Tuning a minibinder against a Haloarchaeobius protein

The target was a predicted transcriptional regulator from Haloarchaeobius, and the sequence used may represent a single domain of it. Its binding site combined a helix bearing aromatic and aliphatic side chains, a neighboring strand and the end of another helix, with charged residues among the hydrophobic ones.

Target sequence: MASQRDADGEPFRVRLESADEFYQRIDGGTADALSVRSEAELARLFAPANVRLLRELGSDEPTTVADLAGVLDRDEDEIADALNVLERFGLVRVDPDENGRVERAAVRYDSVEISIPLE

Starting binder, 64 residues in three helices: PIPPEARRALRRIAELAGSNSRLARIAARSLRFHVEDVEDEDDREELRRQVKAGEREIDRALRR

In silico complex, binder last:
């Protein structure tokens, strides 16, 4: 019965690691971080535009794509595409409109922790 | 055939889904991205199918 408590306040954890490192970690029972396989994926996920988008989002009240586009001075379609990517990685939740397009979004976490093992 | 380490990861994810669906979802998401590390095309596609099936099961459990 700790599932809601375990989710609250936890950062979104991302770990840069090889496939072998990921498999060893899962086999050892540690599964608390999204594993990304390359520096390019990490850089794409946390490019400055995406970081600014995440910081504009609310965790309690979803923010509309229209509001985000206005605040960030970005195209709505670009915002919607970025939100779909972030949703695939588990950083945000998205709410569609009646046509299935992303209408609003919220972050799932209060903070992000990135681990890049150097050894 | 699917690499042994990937089969073990799928098993671990299924075990996690029984006790902590959030962690299982994170692990499944991670495995989905590591599918691209499998060089053999047929094995890669089979692993992708199995990961998607596991993700659907986890998502069903989370929506309940």
């Amino acid at each position: 019965m700790a599932s809601q408590r375990d989710a609250d306040g936890e950062p979104f954890r991302v770990r840069l690691e090889s496939a072998d490192e990921f498999y060893q970690r899962i086999d050892g029972g540690t599964a608390d971080a999204l594993s990304v396989r390359s520096e390019a994926e990490l850089a794409r996920l946390f490019a400055p535009a995406n970081v600014r988008l995440l910081r504009e989002l609310g965790s309690d009240e979803p923010t509309t794509v229209a509001d985000l586009a206005g605040v960030l001075d970005r195209d709505e379609d670009e915002i919607a595409d970025a939100l779909n990517v972030l949703e695939r990685f588990g950083l945000v939740r998205v709410d569609p409109d009646e046509n299935g397009r992303v209408e609003r979004a919220a972050v799932r976490y209060d903070s992000v922790e990135i681990s890049i093992p150097l050894e | 055939p699917i690499p042994p380490e990937a089969r073990r990861a799928l098993r671990r994810i299924a075990e996690l889904a029984g006790s902590n669906s959030r962690l299982a979802r994170i692990a499944a998401r991670s495995l989905r991205f590591h599918v691209e590390d499998v060089e053999d095309e047929d094995d890669r596609e089979e692993l992708r199918r199995q990961v998607k099936a596991g993700e659907r099961e986890i998502d069903r459990a989370l929506r309940r």

At the start, the binder's first helix lay against target Tyr23, Ile26 and Asp27. Its second helix ran along the target from Ala33 to Arg37, also reaching target Phe22 and Phe89. Every structure described here, and every gain or loss, was computed rather than measured. Each candidate was made by mutating the current lead, initially the starting binder, and was judged against it.

1. The first candidate had proline in place of Ala6, and the modelled interface improved. Both residues rested against target Tyr23 from the first helix, while binder Asp37 lost its touch with target Ala19. The contacts did not explain the gain, although proline is often well tolerated near the beginning of a helix and may have steadied this one. The candidate became the current lead.

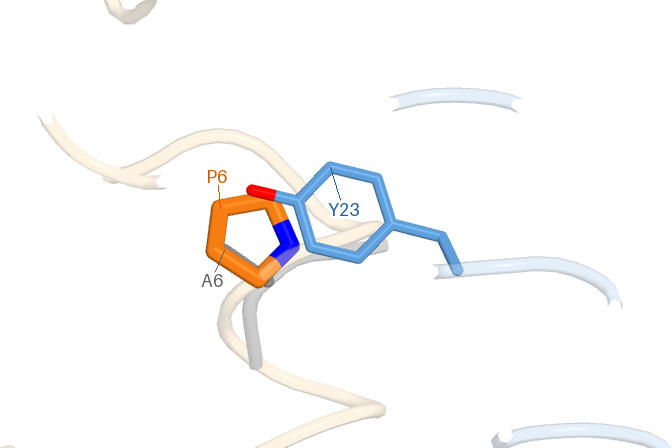
Proline (orange) in place of binder Ala6 (gray), with target Tyr23 (blue). These views use one predicted model apiece and draw its polar contacts as dashes; the discussion ignores those that don't recur across predictions.

2. Serine in place of Arg8, glutamate in place of His34 and glutamine in place of Glu36 were together computed to be strongly unfavorable. In the lead, binder Arg8 and Glu36 only grazed the target, whereas His34 on the second helix sat among target Ser18, Ala19, Phe22 and Arg37 and hydrogen-bonded to Ser35. The candidate could not be placed reliably on the target. A negative charge in that partly hydrophobic niche was a plausible cause, but the mutations were not separated.

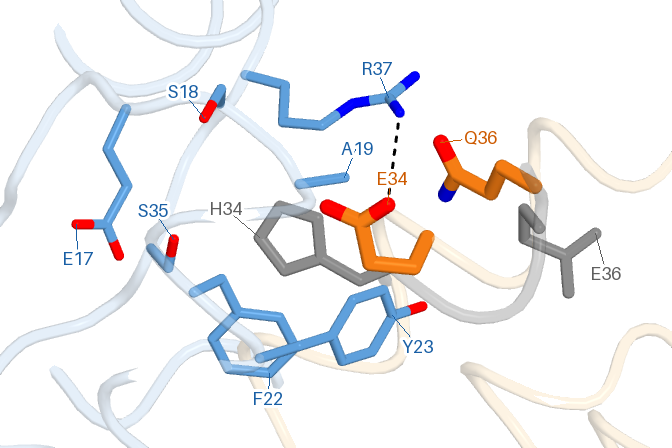
Glutamate in place of binder His34 and glutamine in place of Glu36, with target Ala19, Phe22, Ser35 and Arg37.

3. With isoleucine in place of Arg12 and lysine in place of Arg25, the modelled interface improved. On the first helix, Arg12 had leaned on target Ile26, and the isoleucine touched both that residue and target Asp27. Position 25, on the second helix, made no lasting contact before or after. A hydrophobic neighbor may have suited target Ile26 better, though neither mutation could be credited alone. Both were carried forward.

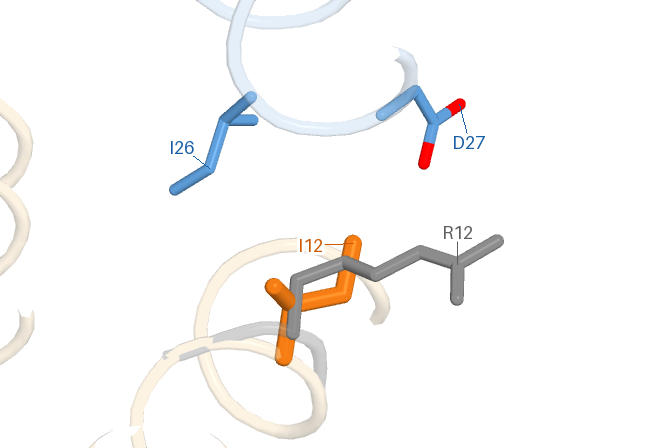
Isoleucine in place of binder Arg12, with target Ile26 and Asp27.

4. Methionine in place of Ser30 was expected to hurt badly. The serine, midway along the second helix, fitted against target Phe22 and Ser35 and formed a hydrogen bond to the backbone of Ser35. With methionine, no dependable binding arrangement emerged. The longer side chain lacked the hydroxyl and probably had too little room where the helix approached the target strand.

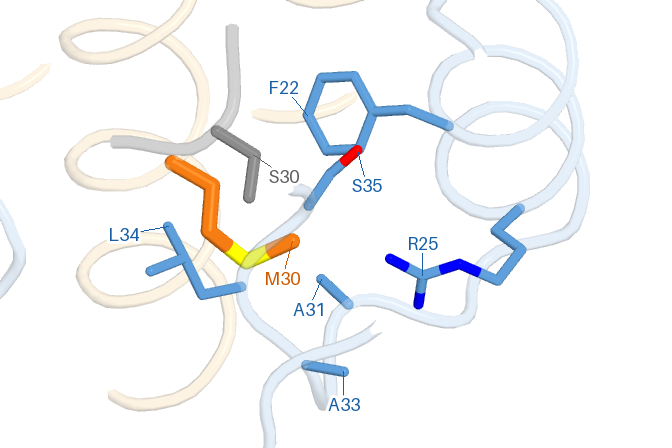
Methionine in place of binder Ser30, with target Phe22, Leu34 and Ser35.

5. Tryptophan in place of His34 made the modelled interface deteriorate sharply. Histidine had nestled against target Ala19, Phe22 and Arg37 while hydrogen-bonding to Ser35, and without it the binder's position became uncertain. The larger ring probably could not reproduce that fit. This agreed with the earlier candidate carrying glutamate here, suggesting that both the shape and the hydrogen bonding of histidine mattered.

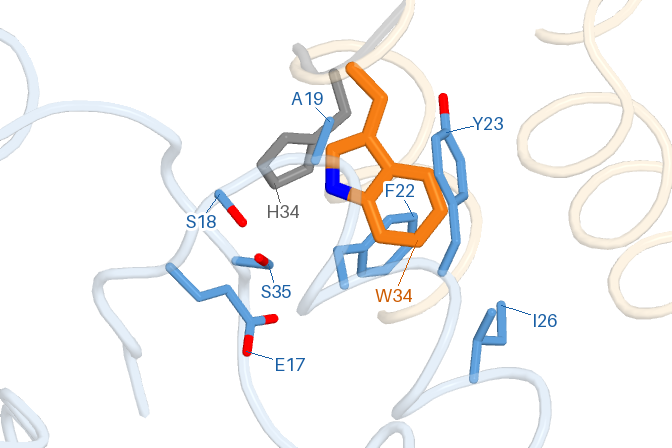
Tryptophan in place of binder His34, laid onto the earlier design's pose, with target Ala19, Phe22 and Ser35.

6. The next candidate combined glutamate in place of Pro6, phenylalanine in place of Leu16 and valine in place of Phe33, and was computed to be highly unfavorable. Binder Pro6 had touched target Tyr23, and Leu16 had brushed target Ala31. Binder Phe33 had met target Leu34 and Phe89, with a backbone hydrogen bond to target Arg37. The new complex was too uncertain to interpret. Losing the aromatic ring at position 33 may have contributed, but either first-helix mutation could also have been responsible.

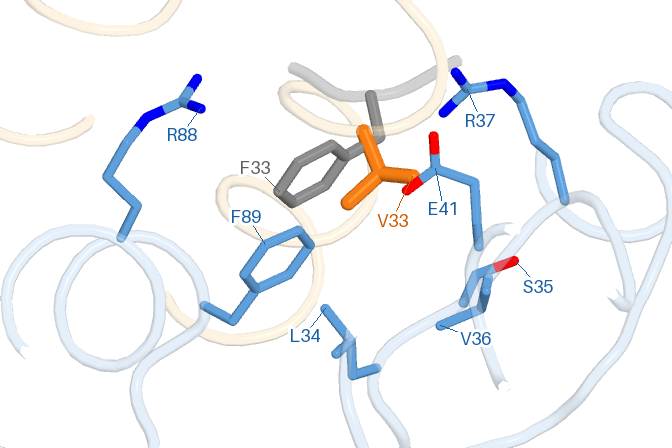
Valine in place of binder Phe33, with target Leu34, Arg37 and Phe89.

7. Isoleucine in place of Ala9, together with tyrosine in place of Ile26, was expected to hurt greatly. Binder Ala9 had faced target Tyr23 and Ile26, while the binder's own Ile26, on the second helix, lay against target Ala33. No trustworthy placement was found for the candidate. Both mutations added bulk at existing contacts, so crowding at either position was possible.

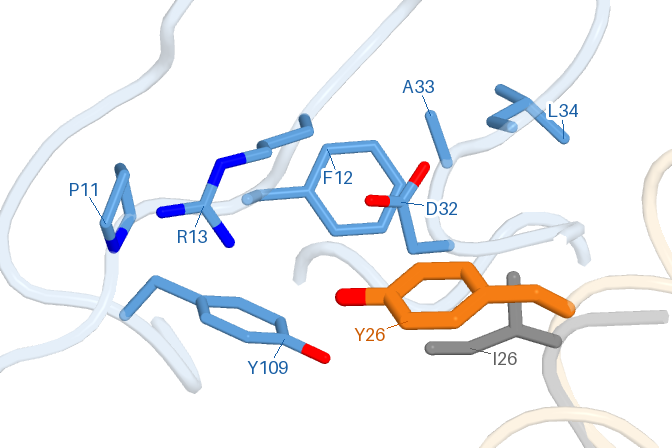
Tyrosine in place of binder Ile26, with target Phe12, Asp32, Ala33 and Leu34.

8. With isoleucine in place of Pro6, the modelled interface deteriorated severely. The new residue still touched target Tyr23, but binder Ile13, farther along the same helix, lost contact with target Ile26. A branched side chain larger than either alanine or proline may have shifted the helix, preserving the local contact at the expense of a distant one.

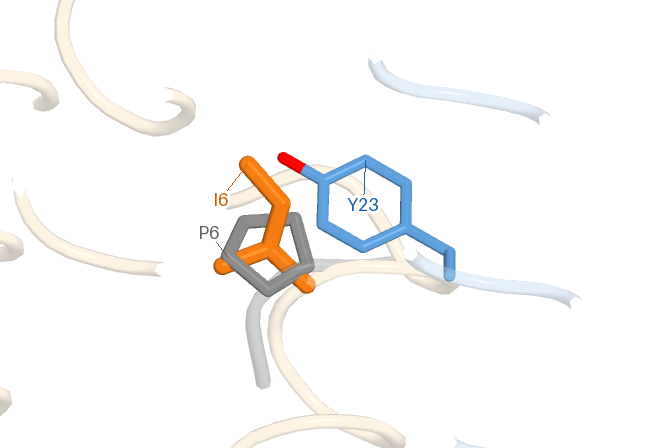
Isoleucine in place of binder Pro6, with target Tyr23.

9. Valine in place of Ser30 was computed to be very unfavorable. The serine's contacts with target Phe22 and Ser35 gave way to a complex with no well-defined arrangement. Valine is smaller than methionine, yet both are bulkier than serine and neither has its hydroxyl. The two results pointed to a need for small size, the hydrogen bond to the target backbone, or both.

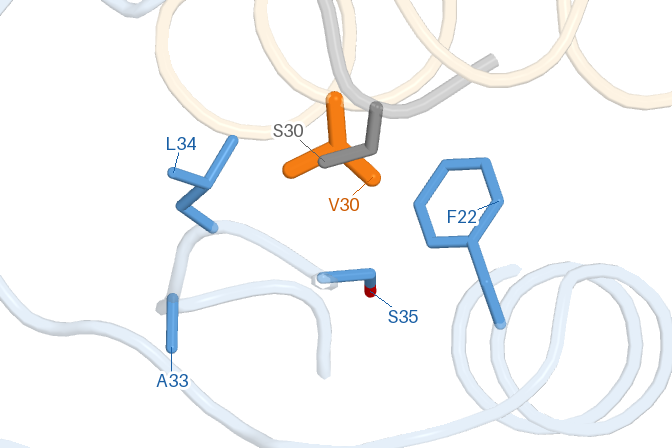
Valine in place of binder Ser30, with target Phe22 and Ser35.

10. Alanine in place of Glu5, tyrosine in place of Arg22 and isoleucine in place of Leu62 came together, and the modelled interface improved greatly. Ala5 kept the contact with target Tyr23, and position 62 on the third helix still had no regular partner. On the second helix, Tyr22 lay against target Arg108, whereas Arg22 had held no steady contact. The unchanged binder Lys25 now engaged target Glu87 through a salt bridge and a hydrogen bond to its backbone. Meanwhile, binder Arg29 left target Gly90, and binder Arg32 lost its hydrogen bond to the backbone of target Arg88. An aromatic ring can stack with an arginine where another positive charge would be repelled, which may have settled this end of the helix, but no mutation was tested alone. All three entered the current lead.

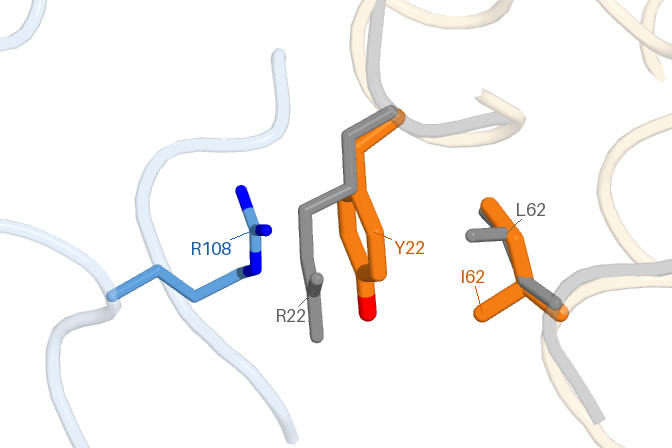
Tyrosine in place of binder Arg22 and isoleucine in place of Leu62, with target Arg108 and the old binder laid onto the new pose.

11. Tryptophan in place of Arg8 and leucine in place of Ala9 were expected to hurt substantially. In the lead, Arg8 formed a salt bridge with target Asp27, and Ala9 was tucked against target Tyr23 and Ile26. The candidate had no convincing bound position. As in candidate 7, enlarging position 9 may have crowded the target helix, although the lost charge offered another explanation.

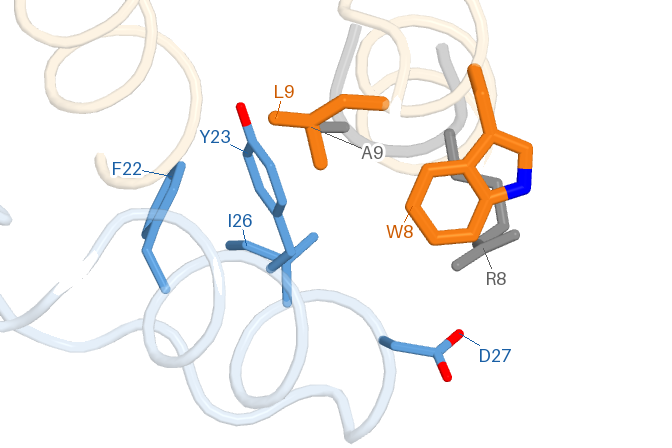
Tryptophan in place of binder Arg8 and leucine in place of Ala9, with target Tyr23, Ile26 and Asp27.

12. A candidate with threonine in place of Arg8 and glutamate in place of Lys25 was computed to be strongly unfavorable. Thr8 only skimmed target Asp27, ending that salt bridge. Glu25 gave up the lysine's bonds to target Glu87 and paired with target Arg108, which lost its contact with binder Tyr22. Binder Ala9 and Ile26 also parted from target Ile26 and Phe12, respectively. Binder Arg29 gained a hydrogen bond to the backbone of target Arg88 but approached the like charge of target Arg108. The new interactions apparently did not repay the losses, whichever mutation mattered more.

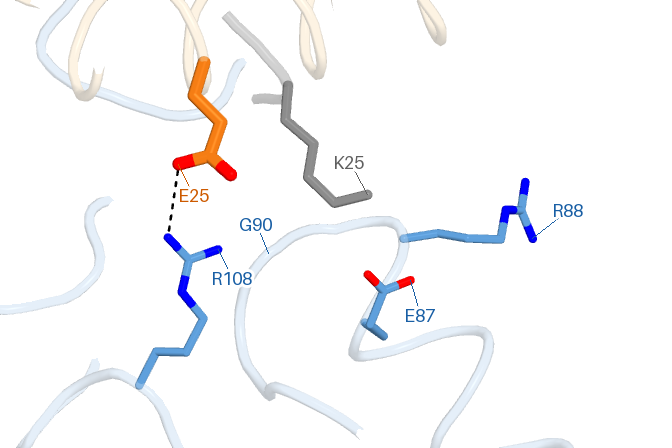
Glutamate in place of binder Lys25, with target Glu87, Arg88, Gly90 and Arg108.

13. Given glutamate in place of Asp37, the modelled interface deteriorated markedly. The aspartate, late in the second helix, had touched target Ala19 and formed a salt bridge with target Arg37. Glutamate lay against that arginine but kept neither interaction. Among other shifts, binder Phe33 exchanged its packing against target Arg37 for a backbone hydrogen bond, and binder Lys25 lost its hydrogen bond to target Glu87. Since the charge was unchanged, the extra length probably misplaced the carboxylate.

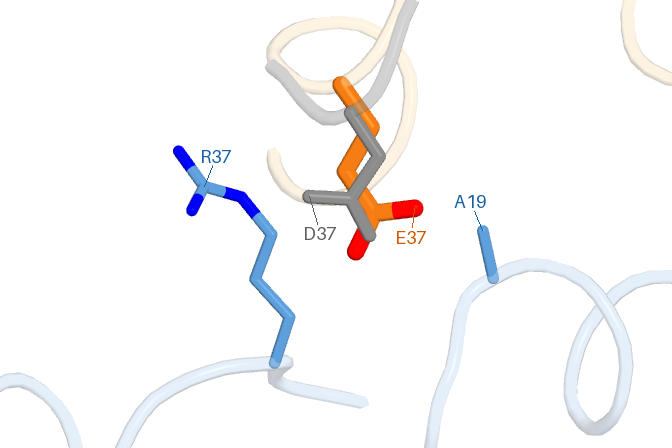
Glutamate in place of binder Asp37, with target Ala19 and Arg37.

14. Lysine in place of Leu23 and methionine in place of Arg29 were computed to be unfavorable. Leu23 had rested on target Asp32, whereas lysine made only glancing contact with that loop. Met29 stayed against target Arg88 and Phe89 but no longer reached target Leu34, and binder Lys25 lost some packing. Although methionine removed a positive charge beside target Arg88, binder Arg32 now approached it. Looser packing along the second helix may thus have come with little electrostatic relief.

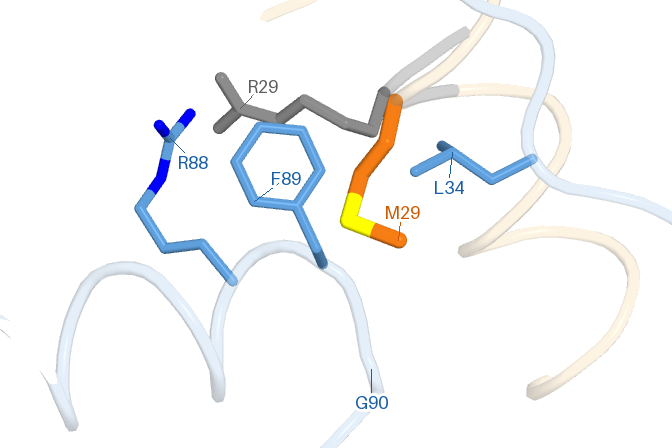
Methionine in place of binder Arg29, with target Leu34, Arg88 and Phe89.

15. Serine in place of Pro1, paired with leucine in place of Phe33, was expected to hurt a great deal. Neither residue at the binder's N-terminus engaged the target consistently. Phe33 had spanned target Val36, Arg37, Glu41 and Phe89, of which leucine retained only Val36 and Phe89. Binder Lys25 also lost part of its hold on target Glu87. The shorter reach of leucine seemed the likelier cause, though it was not isolated.

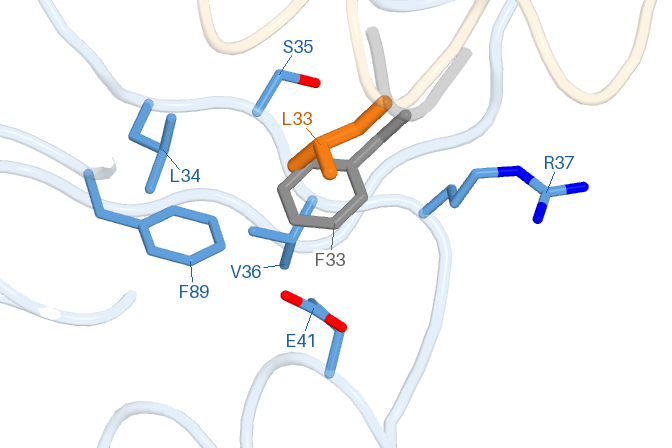
Leucine in place of binder Phe33, with target Val36, Arg37, Glu41 and Phe89.

16. With tyrosine in place of Ile26 as the sole mutation, the modelled interface deteriorated sharply. Tyrosine kept the contacts with target Phe12, Ala33 and Leu34, and added target Asp32 and a hydrogen bond to the backbone of target Arg13. However, binder Ile13, Tyr22 and Lys25 lost their packing against target Ile26, Arg108 and Glu87, respectively. The large ring may have propped the binder away from those partners, which would also fit candidate 7.

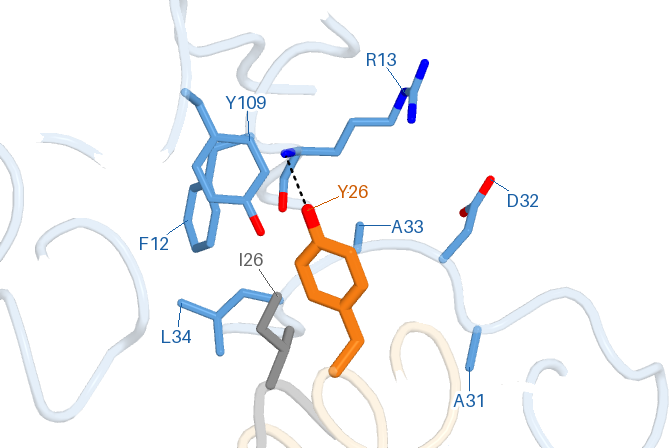
Tyrosine in place of binder Ile26, with target Phe12, Arg13, Asp32, Ala33 and Leu34.

The best design overall was candidate 10, whose interface was confidently predicted and computed to be far more favorable than the starting one. Its accumulated mutations gave it Ala5, Pro6, Ile12, Tyr22, Lys25 and Ile62.

Final binder: PIPPAPRRALRIIAELAGSNSYLAKIAARSLRFHVEDVEDEDDREELRRQVKAGEREIDRAIRR

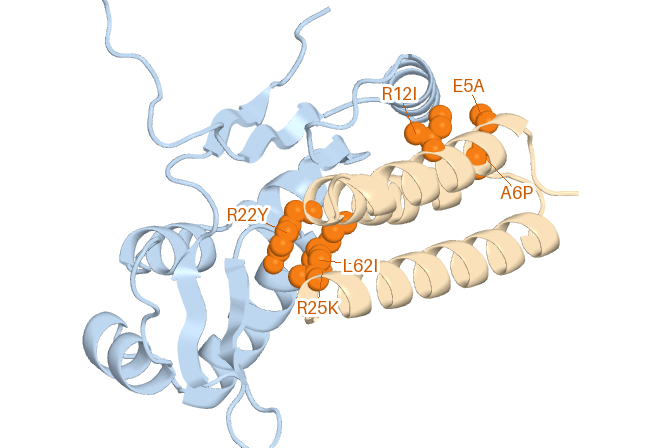
The whole final complex, with the target in pale blue, the binder in pale orange and side chains that differ from the start as orange spheres.

The predictions favored a closely fitted second helix. The clearest evidence, from single mutations, supported an aliphatic Ile26 against target Phe12, Ala33 and Leu34, a small Ser30 and a compact His34 both hydrogen-bonding to target Ser35, and a short, acidic Asp37 paired with target Arg37. Combined mutations gave more tentative support to an aromatic Phe33 by target Val36 and Phe89, an aromatic Tyr22 against target Arg108, a positive Lys25 by target Glu87, and retention of binder Leu23 and Arg29.

On the first helix, the predictions favored compact nonpolar residues against target Tyr23 and Ile26, most clearly Pro6 and less certainly Ala5, Ala9 and Ile12, with a positive Arg8 near target Asp27. They argued against added bulk at binder positions 6, 26, 30 and 34 and a longer acid at 37, and probably against a large residue at 9, a smaller one at 33 or a reversed charge at 25. New local contacts were not favored when they came at the cost of packing across the rest of the site.